# An antibody Fv against a MoaD/ThiS family protein

The binder covered a patch of strands and loops on a MoaD/ThiS family protein from Miltoncostaea, where a tryptophan sat among hydrophobic and charged neighbours. All structures and binding outcomes here were computed, not measured, and may be mistaken.

Target sequence: MDDAGIRVSVRLFASLREAAGAGRVELRLPAATPVGAVWSHLPDEVRRHGLPEGVRYALNHEWTLPGAPLRDGDEVALVLPVSGG

Starting design: VH: QVQLVQSGAEVKKPGASVKVSCKASGYTFTEYFINWVRQATGQGLEWMGGMFQDGDDTGYAQKFQGRVTMTTNTAISTAYMELSSLRSEDTAVYYCVRLRLVNRNRPPHSYREPWGQGTLVTVSS VL: QSVLTQPPSASGTPGQRVTISCSGSSSNIGSFSVSWYQQLPGTAPKLLIYSNNKRPSGVPDRFSGSKSGTSASLAIGGLQSEDEADYYCAAGNSSSFSLTVFGGGTRLTVL

Structure prediction before any mutation:
Amino acid sequence: MDDAGIRVSVRLFASLREAAGAGRVELRLPAATPVGAVWSHLPDEVRRHGLPEGVRYALNHEWTLPGAPLRDGDEVALVLPVSGG
Amino acid sequence: QVQLVQSGAEVKKPGASVKVSCKASGYTFTEYFINWVRQATGQGLEWMGGMFQDGDDTGYAQKFQGRVTMTTNTAISTAYMELSSLRSEDTAVYYCVRLRLVNRNRPPHSYREPWGQGTLVTVSS
Amino acid sequence: QSVLTQPPSASGTPGQRVTISCSGSSSNIGSFSVSWYQQLPGTAPKLLIYSNNKRPSGVPDRFSGSKSGTSASLAIGGLQSEDEADYYCAAGNSSSFSLTVFGGGTRLTVL
Repeated sequence: MDDAGIRVSVRLFASLREAAGAGRVELRLPAATPVGAVWSHLPDEVRRHGLPEGVRYALNHEWTLPGAPLRDGDEVALVLPVSGG
Repeated sequence: QVQLVQSGAEVKKPGASVKVSCKASGYTFTEYFINWVRQATGQGLEWMGGMFQDGDDTGYAQKFQGRVTMTTNTAISTAYMELSSLRSEDTAVYYCVRLRLVNRNRPPHSYREPWGQGTLVTVSS
Repeated sequence: QSVLTQPPSASGTPGQRVTISCSGSSSNIGSFSVSWYQQLPGTAPKLLIYSNNKRPSGVPDRFSGSKSGTSASLAIGGLQSEDEADYYCAAGNSSSFSLTVFGGGTRLTVL
């Protein structure tokens, strides 16, 4: 059954966008992957310098918690605070 | 019912500090995060910062970096905002607000966003 | 200056429909949902609209929101005298230090 996997679109900003060469990356993930786990599935060139401190997550244009489960067709935004945190 | 009750009005001199409290009730305090917004007389709303995503993850608007500290005491369900080196332009009503988050592990009605009643801080010589 | 641009005032007569605009950019309204707040004189703001067009429990259906591109709009149908208040839009933000940005507010007068 193909419902074990989901398609998720990841919006990237600032240095992550530049590293990816695009503002959006499409991923195939296991069902119910939590929002916070999206990082480990991004391309190596995006992940090169590790998860930025203080990253925030938006799910379908809404702020969310890292533990929120993903569904097929979801959009996740990884948002970097500019300073502090 | 969800309530945020703030400490009373304060009058401060320039250079002093103020610490405003916000006591929460009617929900599990550690499952939501308190943020702070201020409003000078006759002015609009200004986001100051707060806790976000994680109980120890505190972020501040750049304007307040270095002057503001936001903390919590979970044992008494209370959030605090302390602003130092006060100036006359810091005269404002300070609000605590419970951040609305999308949480798919919870019913939709838990997406409310209550505000405290506000705390007037007056900075004058 | 506010990050999101709203007209400073609006007016209408009872029964009319009034709209309040909110203009932003791709880093805020273009990328994040819009909320609207109502602030009656002397009170704390109250969430009126979330997720662009959704109403919390207890908000009458004559209040509605919409979003297109980098702009949003609050509509108030069947205007009533108790709707006289300040209205603020807000959105998430990806390009600066603040996680939430606000409009400058619109003072609605019911004539």

Numbering is sequential along each chain. Binder residues carry VH or VL, and all others belong to the target.

## The light chain beside W63

The first candidate was VL G92F, at a CDR-L3 glycine that only grazed W63. The prediction: probably a worse binder. No reliable pose emerged, though one possibility is that a phenyl ring lacked room there.

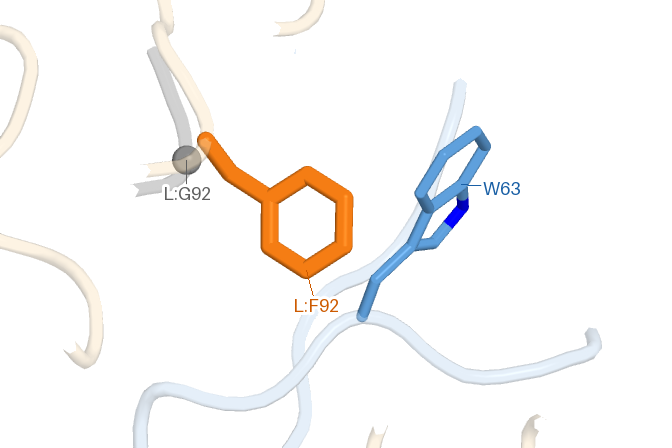
VL G92F beside target W63, with the old residue gray, the new one orange and the target blue. Throughout, dashed lines are the polar contacts of just the one model drawn; only those that persist from model to model count as bonds in the text.

VL F32W enlarged a CDR-L1 ring that rested against A58, W63 and V79. Against the working design, it was predicted to underperform by a wide margin. The complex could not be modelled confidently; the indole may have been too large for this hydrophobic patch.

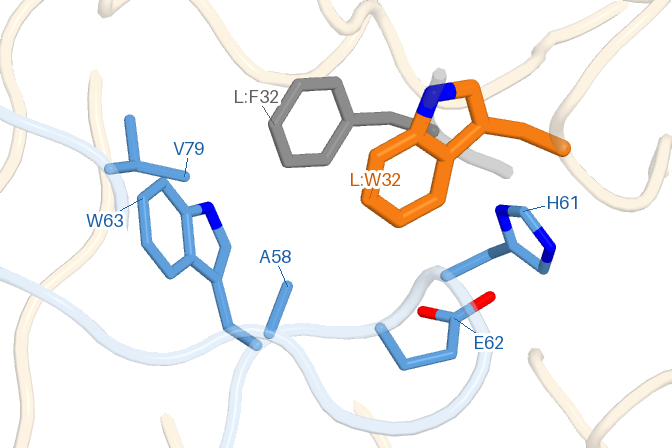
VL F32W with target A58, W63 and V79.

## Both chains around the H61–L65 loop

VH Q53V + VL S33H + VL S51W replaced a CDR-H2 glutamine lying against Y57 and P66, and two serines hydrogen-bonded to E62. VL S33 also paired backbones with H61. With this set included, the binder was expected to fall far short of the working design. Its placement was uncertain, and although losing both hydroxyls was a plausible cause, no substitution was isolated.

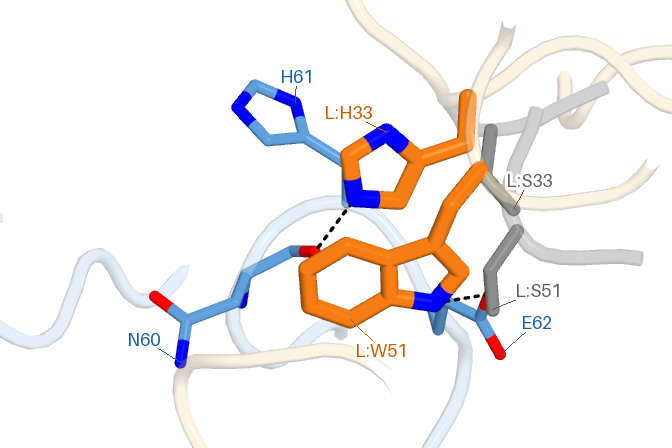
VL S33H + VL S51W with target N60, H61 and E62.

In VH F33W + VH F52P + VH G59K, the first phenylalanine had touched L65, the second had touched R56 and W63, and the glycine had brushed R56. The computed verdict: probably a much worse binder. Without a dependable pose, the cause stayed open among added bulk, a proline in CDR-H2 and positive charge near R56.

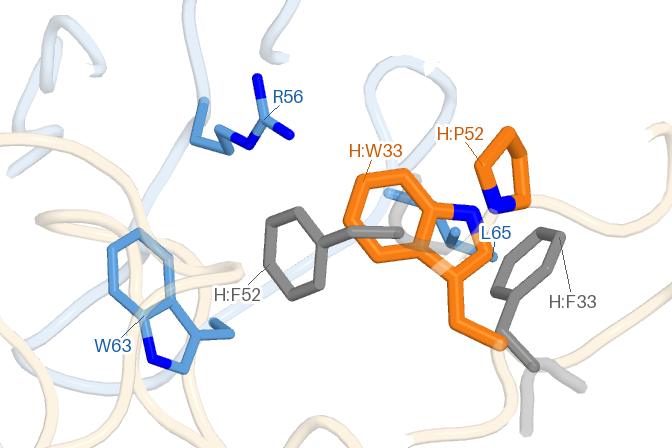
VH F33W + VH F52P laid onto the earlier pose, with target R56, W63 and L65.

VL S33F changed only the CDR-L1 serine bonded to H61 and E62. Its predicted standing was below the working design. No pose was convincing, but phenylalanine has no hydroxyl to offer the E62 carboxylate, which may have mattered.

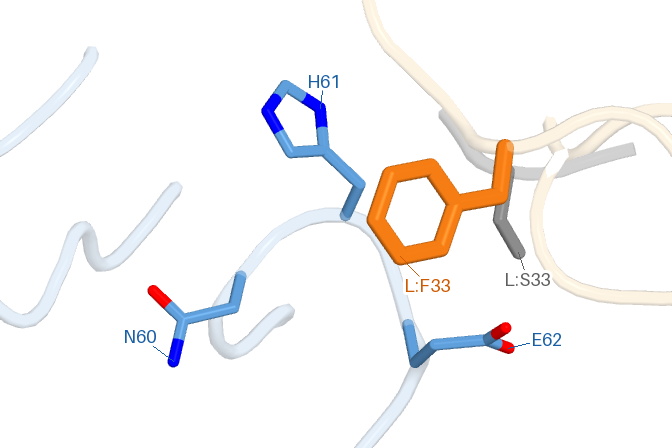
VL S33F with target N60, H61 and E62.

Next came VH V102N + VH S110N + VL L99P. In CDR-H3, the valine had touched E62 and paired backbones with W63, while the serine had no lasting target contact. The CDR-L3 leucine had leaned on R56 and W63. With these substitutions, the binder was predicted to outbind the working design, and all three were carried forward.

VH N102 kept the valine's contacts and added hydrogen bonds to the L59 backbone and, through its own backbone, to T64. VL P99 lay against W63 and gained a backbone hydrogen bond to it, while VH N110 stayed unengaged. The added bonds probably helped, though this candidate could not apportion credit.

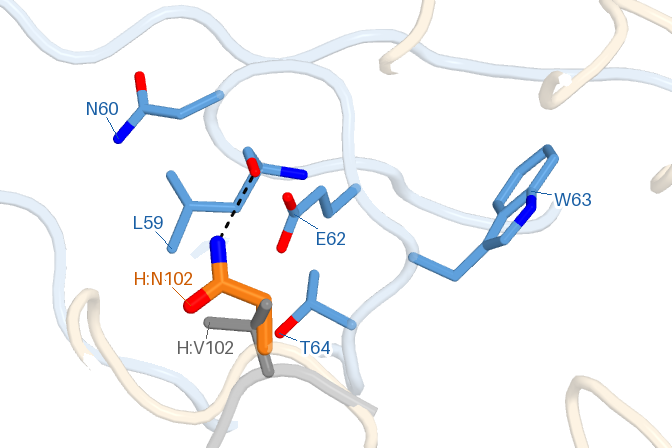
VH V102N with target L59, E62, W63 and T64.

## CDR-L1 between E62 and R11

VL S33Y replaced the serine that now nestled against E62 and hydrogen-bonded to both it and the H61 backbone. The prediction: probably a far weaker binder. No trustworthy pose was found. Tyrosine retains a hydroxyl, so small size seemed to matter here too.

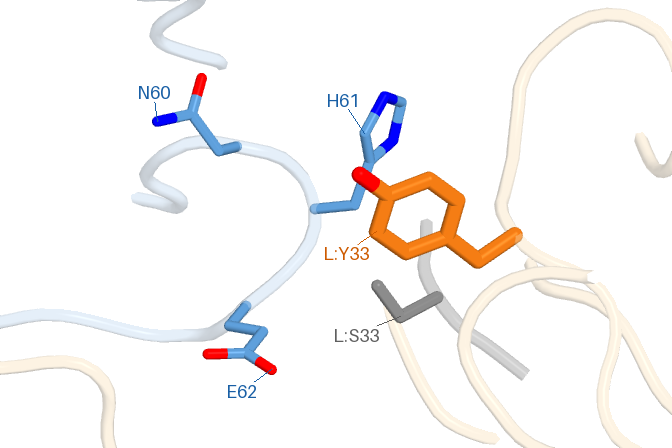
VL S33Y with target N60, H61 and E62.

VL S31R replaced a serine that hydrogen-bonded to R11 and touched F13. Set against the working design, it was computed to underperform badly. Its geometry remained unresolved, but repulsion between the new arginine and R11 was a reasonable guess.

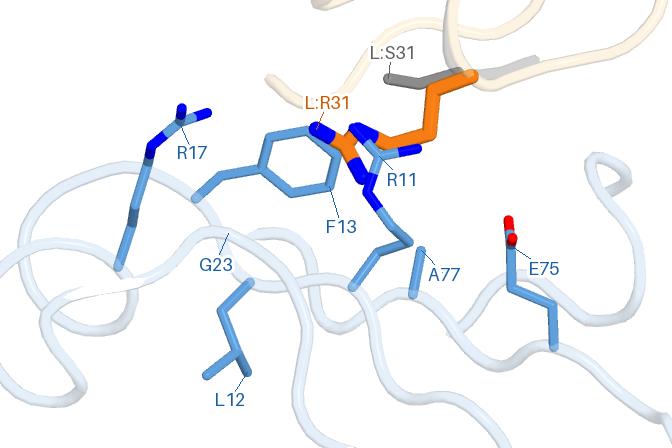
VL S31R laid onto the earlier pose, with target R11, F13 and E75.

VH D57E + VL S26V + VL S33F altered an aspartate that by now only skimmed R56, a serine with no stable target contact, and the serine bonded to H61 and E62. As long as these were included, the binder was expected to trail the working design.

VL F33 kept the backbone pairing and pressed against H61 and E62, but lost the serine's other hydrogen bonds. VH E57 approached the like-charged E53. Elsewhere, gains such as a VH Q53 bond to the V55 backbone accompanied lost CDR-L1 packing on F13 and A58. VL S33F had already fared poorly alone and probably contributed.

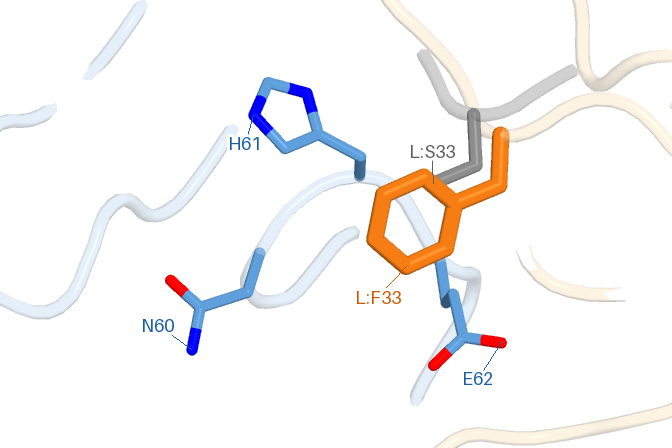
VL S33F, from the combined candidate, with target N60, H61 and E62.

## CDR-L3 and CDR-H3

VL F97Y added a hydroxyl to a ring lying against P81 and V82. The computed verdict: probably a better binder, and it became the working design. The tyrosine stayed on V82, and VL S31 gained a backbone hydrogen bond to H61. The new hydroxyl had no evident partner, so the contacts did not clearly explain the gain.

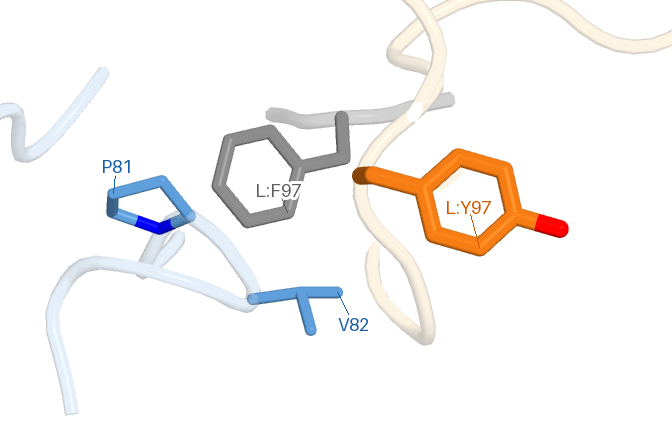
VL F97Y with target P81 and V82.

VH M51Y + VH R104E + VL P99W replaced a methionine without steady target contact, the proline on W63, and an arginine that touched L59, P69 and R71, bonded to the P69 backbone and salt-bridged D74. Its predicted standing was far below the working design.

VH E104 merely grazed L59 and A68, and VH Y51 remained unengaged. VL W99 touched R56 and kept the proline's W63 contacts, but VH L101 lost its own. Reversing the charge near D74 was a likely cost, though not separable from the others.

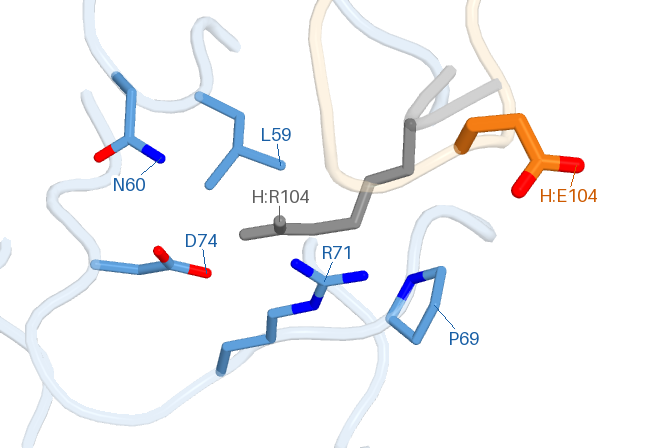
VH R104E with target L59, P69, R71 and D74.

VL P99L restored the original leucine where proline had touched and hydrogen-bonded to W63. With this reversion included, the binder was predicted to underperform the working design. Leucine touched R56 and W63, and VH D57 regained its starting salt bridge to R56, but the backbone bond to W63 disappeared. This isolated a benefit of proline, whose ring perhaps held its carbonyl in position.

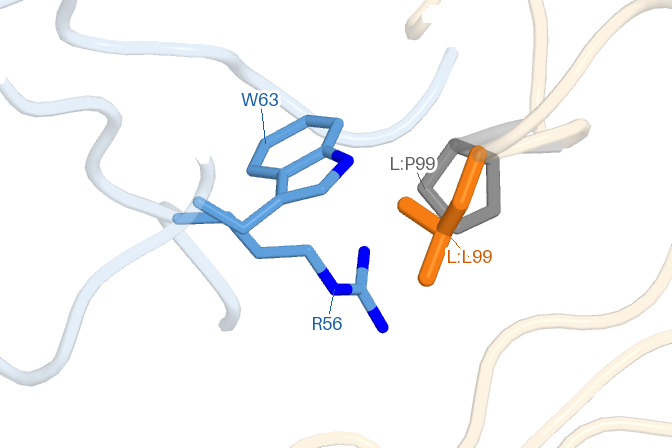
VL P99L with target R56 and W63.

## The face from F13 to W63

VH F33Y + VL F32S + VL S94G changed, respectively, a ring just reaching L65, a ring seated on A58 and W63, and a serine against F13. The prediction: probably a much poorer binder. No clear pose emerged. Losing the VL F32 ring was a plausible but unisolated cause.

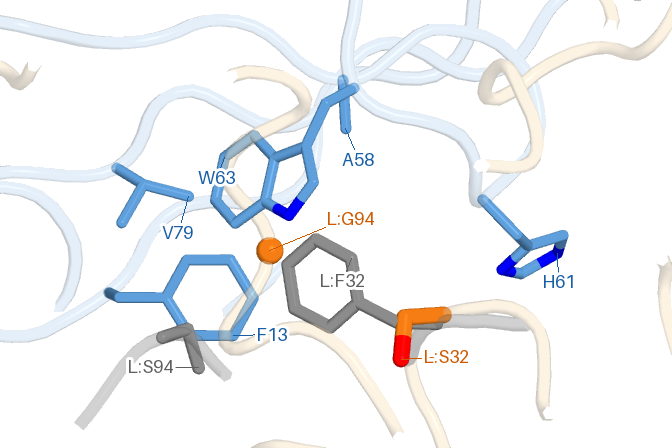
VL F32S + VL S94G laid onto the earlier pose, with target F13, A58 and W63.

VL F32L changed only that ring on A58 and W63. Against the working design, it was modelled to underperform severely. Leucine touched H61 and W63 but not A58, and VH N102 lost its bond to L59. Since tryptophan also fared badly, the site appeared to favor phenylalanine's size and flat shape over hydrophobicity alone.

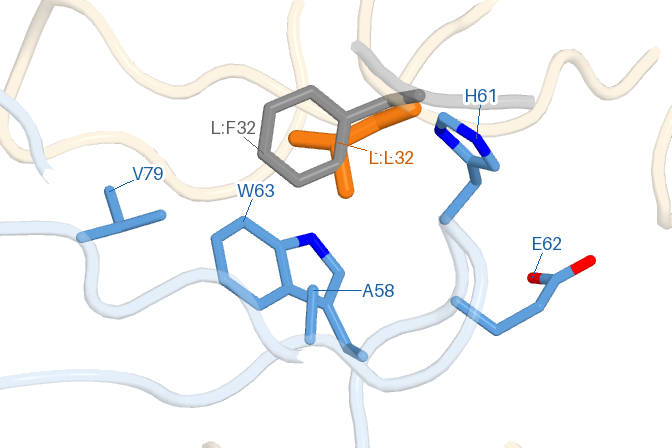
VL F32L with target A58, H61 and W63.

VL S31Y replaced a serine hydrogen-bonded to R11 and, through its backbone, to H61. With tyrosine included, the binder was expected to outbind the working design, and the substitution was kept. The R11 bond was lost and the H61 bond remained, while the new side chain lay against R11, F13, H61, E75 and A77 and hydrogen-bonded to E75. It probably filled space that serine had left open, without arginine's positive charge.

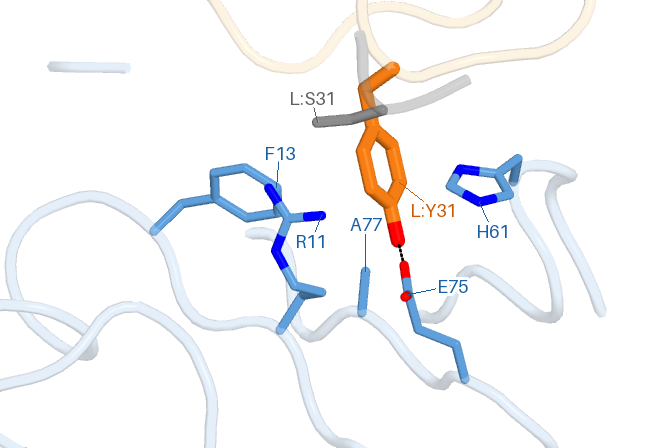
VL S31Y with target R11, F13, H61, E75 and A77.

## The whole interface

The best design carried VH V102N + VH S110N + VL S31Y + VL F97Y + VL L99P. It was predicted to bind far better than the start, with a confidently modelled interface.

Final design: VH: QVQLVQSGAEVKKPGASVKVSCKASGYTFTEYFINWVRQATGQGLEWMGGMFQDGDDTGYAQKFQGRVTMTTNTAISTAYMELSSLRSEDTAVYYCVRLRLNNRNRPPHNYREPWGQGTLVTVSS VL: QSVLTQPPSASGTPGQRVTISCSGSSSNIGYFSVSWYQQLPGTAPKLLIYSNNKRPSGVPDRFSGSKSGTSASLAIGGLQSEDEADYYCAAGNSSSYSPTVFGGGTRLTVL

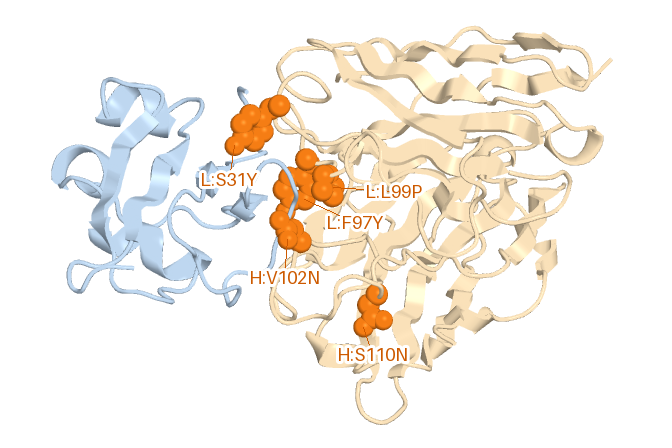
The final complex, with the target pale blue, the binder pale orange and side chains differing from the start as orange spheres.

The predictions favored surrounding W63 with nonpolar side chains at VH F52, VH L101, VL F32 and VL P99, while VH N102 and VL S33 paired with the backbone of its loop. E62 was served by small hydroxyl residues at VL S33 and VL S51 and by a salt bridge from VH R100, and D74 by the positive charge of VH R104. Tyrosine was preferred at VL 31, across R11, F13 and E75, and at VL 97, near P81.

The predictions argued against aromatic rings at VL 33, phenylalanine at VL 92, arginine at VL 31, leucine at VL 99 and every replacement tried for VL F32. Glutamate at VH 104 also looked best avoided, although that evidence came only from a combined candidate.